User: What surface does this nanobody cover on its target, a PadR family transcriptional regulator from Alphaproteobacteria?

Target: MARRSNISRQTRTALAALCERPRDWHYGYDLMERTGIASGTLYPMLIRLCDQGNLEARWVPSPHEGRPPRHAYRLTASGLALARDNAPGDAPTPQHSKGFAV

Starting nanobody: QVQLVESGGGLVQPGGSLRLSCAASGFNLDFSMMNWVRQPPGKGLEWVSGIIVIVNMTTYADSVEGRFTIIRDNDKKMVYLQMTSLKTEDTAVYYCARYPALSPDSDDYHEGQGTQVTVSS

A model of the two together, with the target as the first chain:
Amino acid sequence: MARRSNISRQTRTALAALCERPRDWHYGYDLMERTGIASGTLYPMLIRLCDQGNLEARWVPSPHEGRPPRHAYRLTASGLALARDNAPGDAPTPQHSKGFAV
Amino acid sequence: QVQLVESGGGLVQPGGSLRLSCAASGFNLDFSMMNWVRQPPGKGLEWVSGIIVIVNMTTYADSVEGRFTIIRDNDKKMVYLQMTSLKTEDTAVYYCARYPALSPDSDDYHEGQGTQVTVSS
Repeated sequence: MARRSNISRQTRTALAALCERPRDWHYGYDLMERTGIASGTLYPMLIRLCDQGNLEARWVPSPHEGRPPRHAYRLTASGLALARDNAPGDAPTPQHSKGFAV
Repeated sequence: QVQLVESGGGLVQPGGSLRLSCAASGFNLDFSMMNWVRQPPGKGLEWVSGIIVIVNMTTYADSVEGRFTIIRDNDKKMVYLQMTSLKTEDTAVYYCARYPALSPDSDDYHEGQGTQVTVSS
């Protein structure tokens, strides 16, 4: 494989957030808050990373009966390498998101 | 304000099919996980199926996987549950429910008033 680097600034930000605790499972809602990336950008990005083999996902059952499971993400070994190769030199500014303000 | 209105319930025989509808208003459907939960007679709530709407990513309880399909229609602000191969244990009140995507705060979980599904010979 030849091409290394059409990794967007927002993708590098998300990878960095995942890489801060690489053994932990991260929920999409928590990642959205930590990165400032709007859900309309973040969720398709996370799925793309899964399709590439750089992220793994699972449905985590709720501890509360009757509540839905939550979708959680973690870097694979190749995703961890990708994150380390693309650590932000000039850290991206998180995008302002209004769609999910509580 | 969030409003969820379920419809399409009824009486069906085992092996039959039924399609439930959920009309959603007062929020951006794309920023939600939409769900079906059910309450069988004399029992607590049981989660059935969910969809992360923006990416069309679906998930199902083991008891319904392969028989039920959750479907979105963002243009009409509708979510559906297509049920096939119905069993008597599927008898329940079915609720459409929203889990907001913005916050880990599970107390913002919203439900409609429900629609009765009865599977009986």

Model: It covers a helical patch including the target's Tyr43, Pro44 and Ile47, the strand residues Trp59 and His71, and a loop stretch from Gly66 to Pro69. Numbering is sequential along each chain, not by an antibody scheme. Every structure and outcome here is computed, and none is measured.

User: Does Tyr99Ile hurt the nanobody's binding?

Model: No, predicted binding is essentially unchanged, so the starting design remains the incumbent, the best so far. Either side chain rests against the target's Pro68, suggesting that this contact needs neither an aromatic ring nor a hydroxyl.

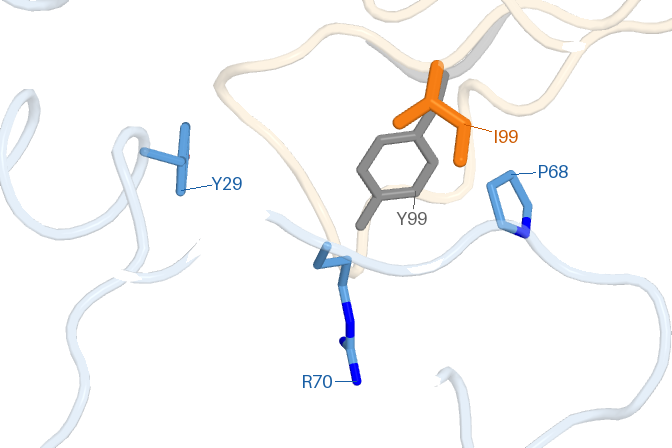
Tyr99Ile, with the old side chain gray, the new one orange, and target residues Tyr29, Pro68 and Arg70 blue. Here and below, any dashes link polar atoms that lie close in one sampled model; the discussion ignores those that don't recur across predictions.

User: Give me a call on Met57Leu: keep, cut, or indifferent?

Model: Keep; predicted binding improves greatly, making this the incumbent. Leucine retains methionine's contacts with target Trp59 and His71 but leaves Ile47. Elsewhere, binder Ile52, Leu102 and Pro104 gain contacts with target Tyr43, Tyr29 and Pro68, respectively. A shorter, less flexible hydrophobic side chain may let the whole binder settle better.

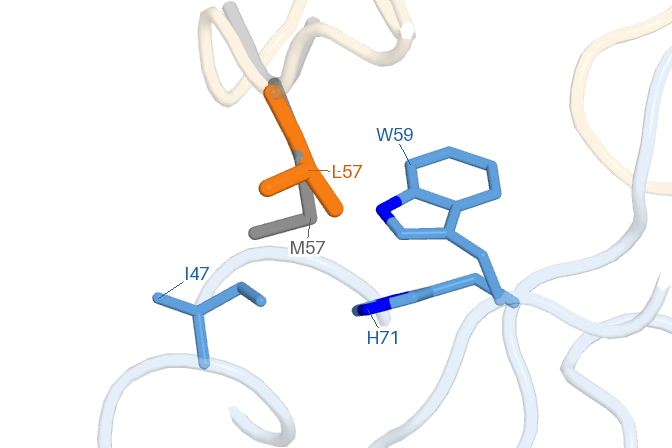
Met57Leu beside target Ile47, Trp59 and His71.

User: I'm deciding whether to order Leu57Ile. Does it bind better or worse than the incumbent?

Model: Neither, it's predicted to be about the same, and leucine stays. Isoleucine holds target Trp59 and His71 and reaches Ile47, while binder Ile52 picks up target His71. Both branched isomers seem to suit this site, with or without the Ile47 contact.

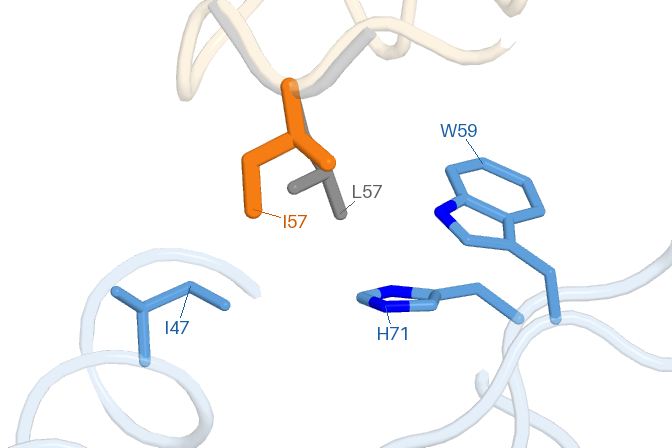
Leu57Ile beside target Ile47, Trp59 and His71.

User: Does Asp105Arg hurt binding?

Model: No, modelled binding hardly moves, and aspartate stays. It forms a salt bridge with target Arg70 and a backbone hydrogen bond with Arg67, whereas arginine only grazes target Tyr29. Binder Ile54, Leu102 and Pro104 also lose contacts. The contacts don't explain why these losses cost so little.

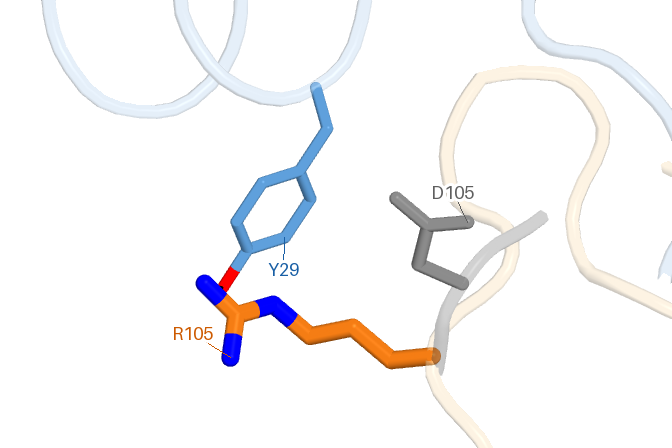
Asp105Arg near target Tyr29, with the old binder laid onto the new pose.

User: Keep, cut, or indifferent on Ile52Phe?

Model: Cut; predicted binding worsens sharply. Isoleucine sits against the target's Tyr43 and Trp59, but the phenylalanine variant cannot be placed reliably. A rigid ring may be too bulky between those aromatics.

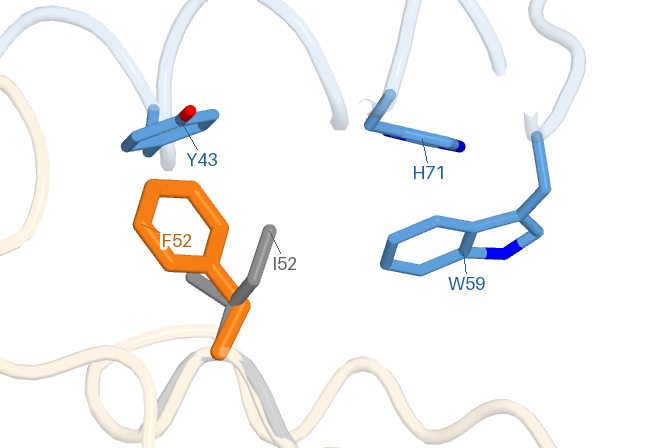
Ile52Phe laid onto the earlier design's pose, with target Tyr43, Trp59 and His71.

User: Is Leu102Met better or worse than the incumbent?

Model: Better; predicted binding improves, and Met102 joins Leu57 in the incumbent. Leucine touches target Gly28, Tyr29, Met32, Ser39 and Tyr43, while methionine touches just Ser39 and Tyr43. Its flexible, unbranched chain may fit this helical surface with less strain, though the contacts alone don't explain the gain.

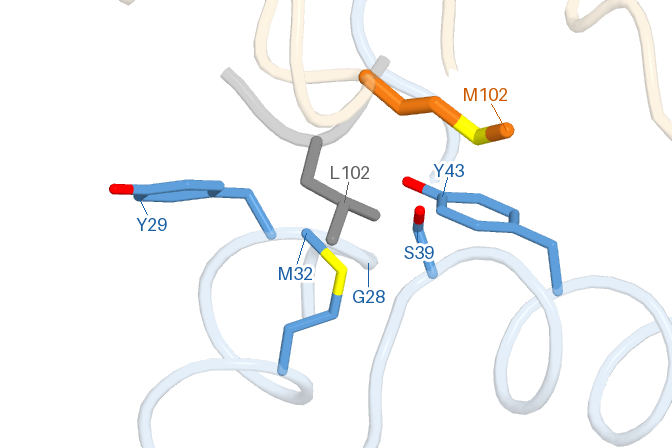
Leu102Met among target Gly28, Tyr29, Met32, Ser39 and Tyr43.

User: Does Leu57Trp hurt binding?

Model: Yes, it hurts predicted binding badly. Tryptophan keeps target His71 but trades Trp59 for Cys50 and Ala57. Binder Met33 and Ile52 gain contacts, while binder Phe31, Ile54 and Val55 lose theirs with target Gly40, Pro44 and Tyr43. The large ring probably pushes the binder off that helix.

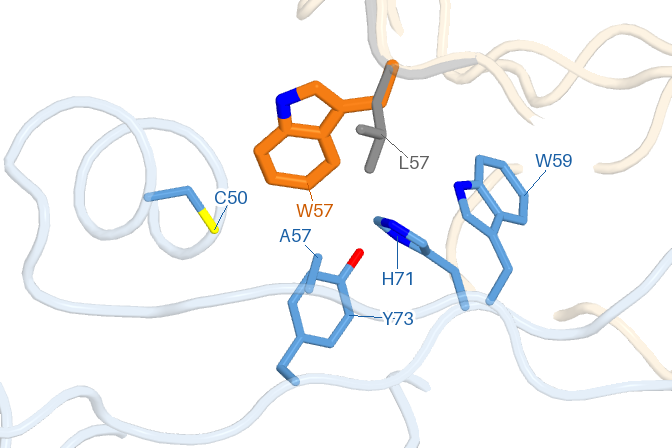
Leu57Trp with target Cys50, Ala57, Trp59 and His71, the old binder laid onto the new pose.

User: What's your call on Leu57Glu?

Model: Cut; computed binding is far worse. Glutamate keeps target His71 and touches Ile47 but loses Trp59, while binder Ile52 gains target His71. Placing a charge against this largely nonpolar patch probably costs favorable interactions with water.

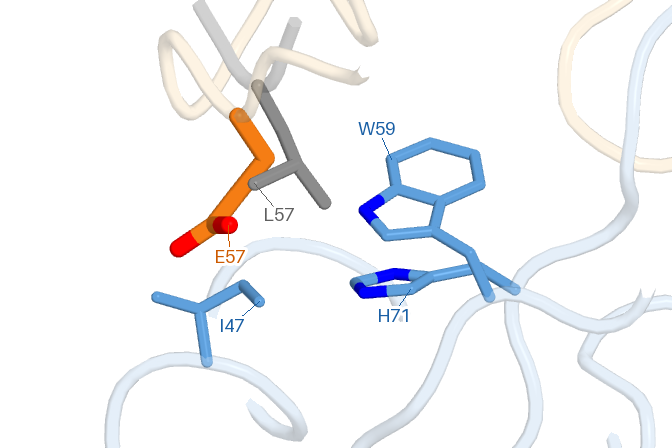
Leu57Glu beside target Ile47, Trp59 and His71.

User: I'm considering ordering Met102Trp+Ser106Glu. Better or worse?

Model: Worse; predicted binding drops, so neither replacement is kept. Tryptophan retains target Ser39 and Tyr43, adds Met32 and hydrogen-bonds to Ser39. Glutamate forms a salt bridge with target Arg67, which serine only brushes. However, binder Phe31, Ile54 and Pro104 lose target Gly40, Pro44 and Arg70, respectively. The local gains may disturb the wider fit, but neither replacement can be blamed alone.

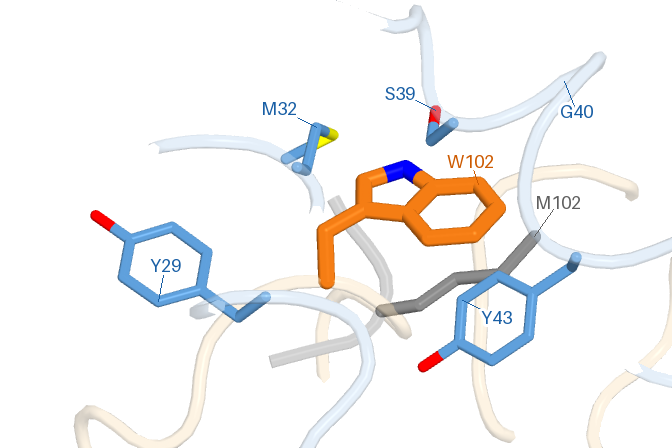
Met102Trp among target Tyr29, Met32, Ser39, Gly40 and Tyr43.

User: Does Pro104Met hurt binding?

Model: Yes, predicted binding suffers greatly. Proline lies against target Pro68 and Arg70, and with methionine no dependable arrangement emerges. Proline restricts the backbone, so it may hold this binder loop in a shape that matches the target.

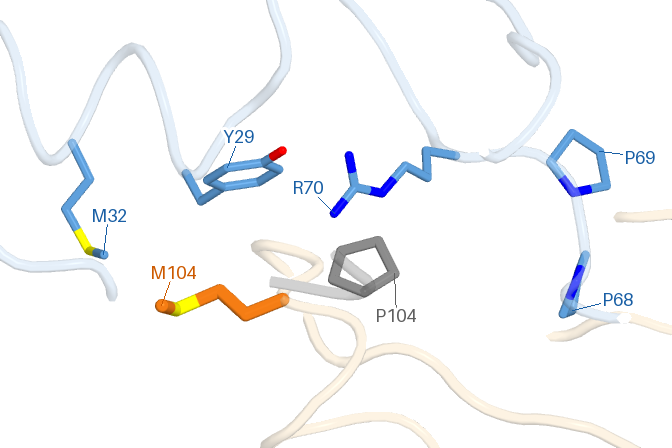
Pro104Met with target Tyr29, Met32, Pro68, Pro69 and Arg70.

User: Give me a call on Val55Tyr.

Model: Cut; modelled binding falls steeply. Valine meets target Tyr43, Pro44 and Ile47, and tyrosine loses Pro44. Binder Ile52 exchanges target Tyr43 for His71, binder Ile54 gains target Tyr43, and binder Tyr99 hydrogen-bonds to target Arg67. This reshuffling suggests that the binder must shift to accommodate the ring.

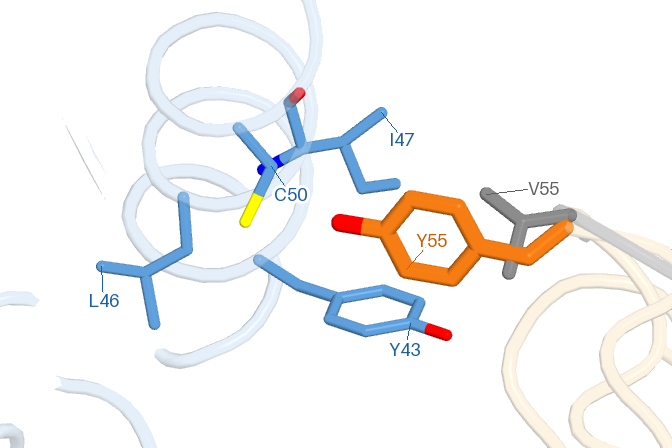
Val55Tyr with target Tyr43, Leu46, Ile47 and Cys50, the old binder laid onto the new pose.

User: Would Val55Leu bind better or worse than the incumbent?

Model: Much worse, by prediction. Leucine keeps target Tyr43 and Ile47, but both it and binder Ile54 lose target Pro44. As with tyrosine, the likely problem is size: even one extra carbon seems to prevent a close approach to the helix.

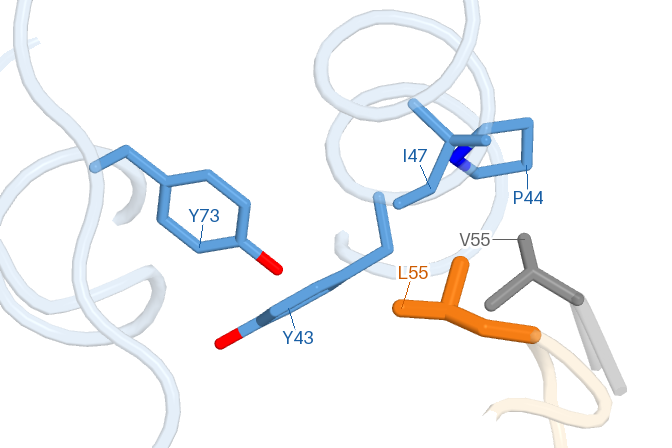
Val55Leu beside target Tyr43, Pro44, Ile47 and Tyr73.

User: Does Ile54His hurt binding?

Model: Yes, the predicted loss is large. Isoleucine rests on target Pro44, while the histidine variant has no trustworthy placement from which to read contacts. A polar ring may be a poor substitute for an aliphatic chain against proline's nonpolar surface.

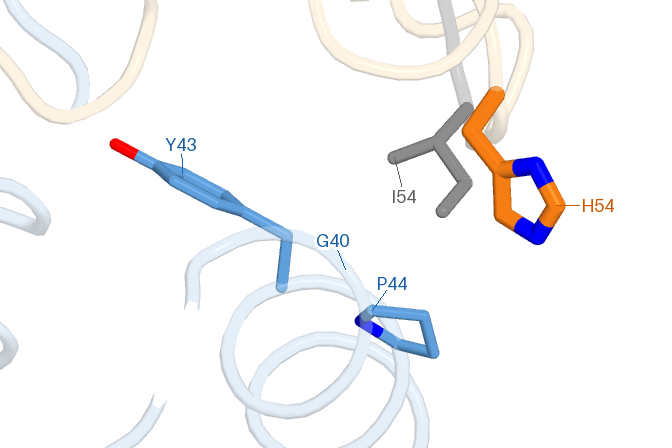
Ile54His laid onto the earlier design's pose, with target Gly40, Tyr43 and Pro44.

User: Leu57Pro: keep, cut, or indifferent?

Model: Cut; expected binding is far weaker. Leucine contacts target Trp59 and His71, but with proline the binder's position becomes uncertain. Proline has less reach and no backbone amide hydrogen, so it may both remove packing and distort the local backbone.

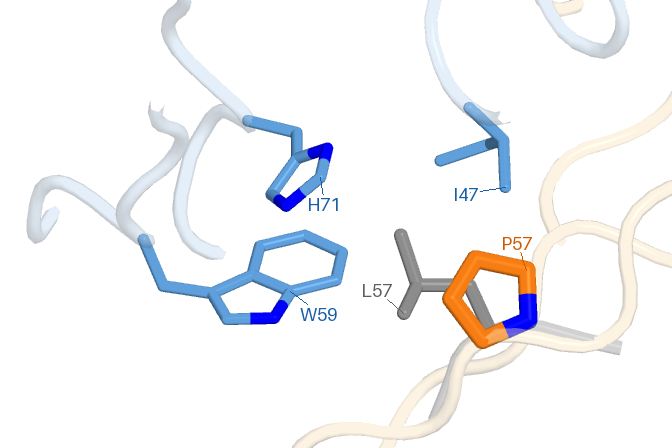
Leu57Pro laid onto the earlier design's pose, with target Ile47, Trp59 and His71.

User: If I order Phe31Asp+Met33Tyr, should I expect better or worse binding?

Model: Better; predicted binding improves greatly, and both replacements enter the incumbent. Tyrosine preserves methionine's contacts with target Trp59 and Pro68 and adds a hydrogen bond to the backbone of Pro69. Phenylalanine lies against target Gly40, whereas aspartate only skims Ser39 and Gly40. Binder Ile52 also gains target His71. Tyrosine may anchor the target loop, and aspartate may suit a watery edge, but their contributions cannot be separated.

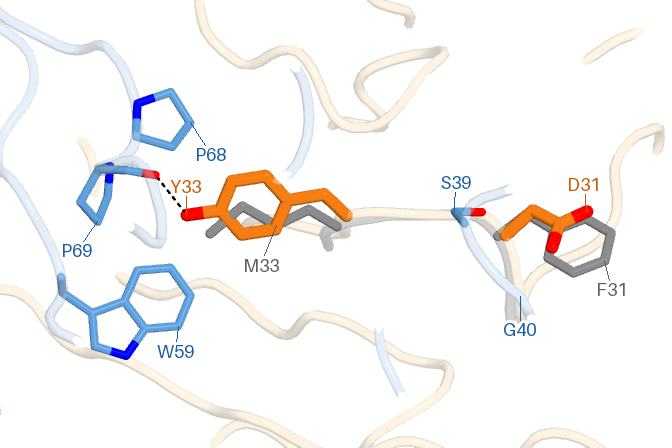
Phe31Asp+Met33Tyr with target Ser39, Gly40, Trp59, Pro68 and Pro69.

User: Does Ile52Trp hurt binding?

Model: Yes, it severely weakens predicted binding. Isoleucine bridges target Tyr43, Trp59 and His71, while tryptophan reaches only Tyr43. Together with the phenylalanine result, this suggests a space too tight for an aromatic side chain.

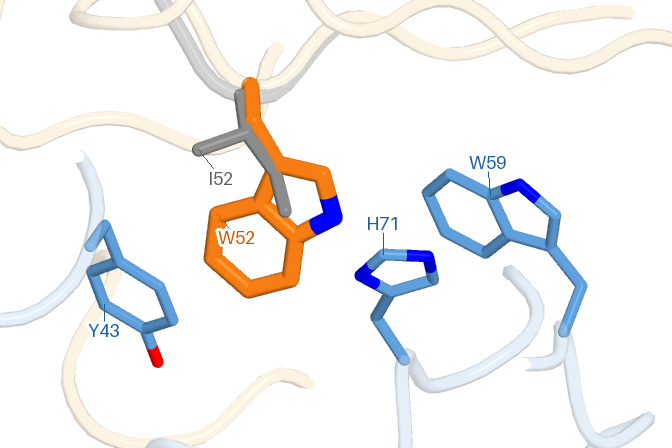
Ile52Trp beside target Tyr43, Trp59 and His71.

User: What's the call on Leu57Trp in the present incumbent?

Model: Cut; predicted binding is again far worse. Tryptophan keeps target His71 and now reaches Ile47 and Tyr73, but once more gives up Trp59. Glutamate loses that contact too, which supports the inference that packing against Trp59 matters here.

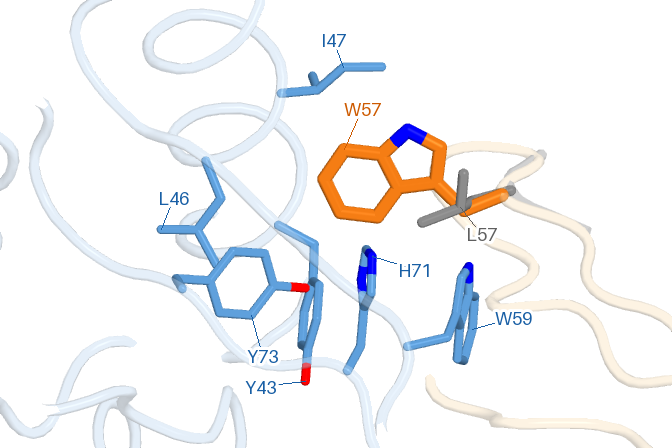
Leu57Trp with target Ile47, Trp59, His71 and Tyr73.

User: Which design comes out best overall?

Model: The one carrying Phe31Asp+Met33Tyr+Met57Leu+Leu102Met. It is predicted to bind far better than the start, with a confidently modelled interface.

Its sequence: QVQLVESGGGLVQPGGSLRLSCAASGFNLDDSYMNWVRQPPGKGLEWVSGIIVIVNLTTYADSVEGRFTIIRDNDKKMVYLQMTSLKTEDTAVYYCARYPAMSPDSDDYHEGQGTQVTVSS

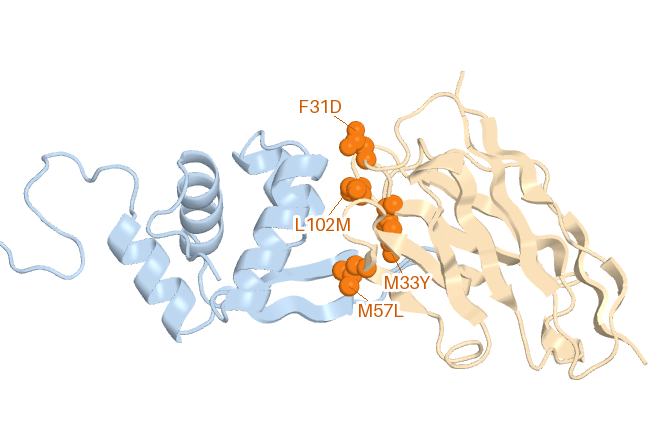
The whole final complex, with the target pale blue, the binder pale orange, and side chains that differ from the start as orange spheres.

User: So what does this target want from a binder?

Model: The predictions favor compact hydrophobic side chains at the center. Binder Ile52 and Leu57 meet target Trp59 and His71, with isoleucine about as good at 57. Binder Ile54 and Val55 fit against the target helix at Pro44, and a flexible Met102 meets target Met32, Ser39 and Tyr43.

Around target Pro68, the favored design places binder Tyr33, Asn35, Trp47, Tyr99 and a rigid Pro104. The hydrogen-bonding Tyr33 is supported only together with Asp31, and position 99 also accepts isoleucine. Binder Asp105 and Asp107 pair with target Arg70 and Arg67, although reversing the charge at 105 makes little predicted difference.

On the binder, the predictions argue against aromatics at 52, histidine at 54, enlarging Val55, tryptophan, glutamate or proline at 57, methionine at 104, and Met102Trp+Ser106Glu. They favor side chains sized to fit over bulkier ones that add local contacts while disturbing their neighbors.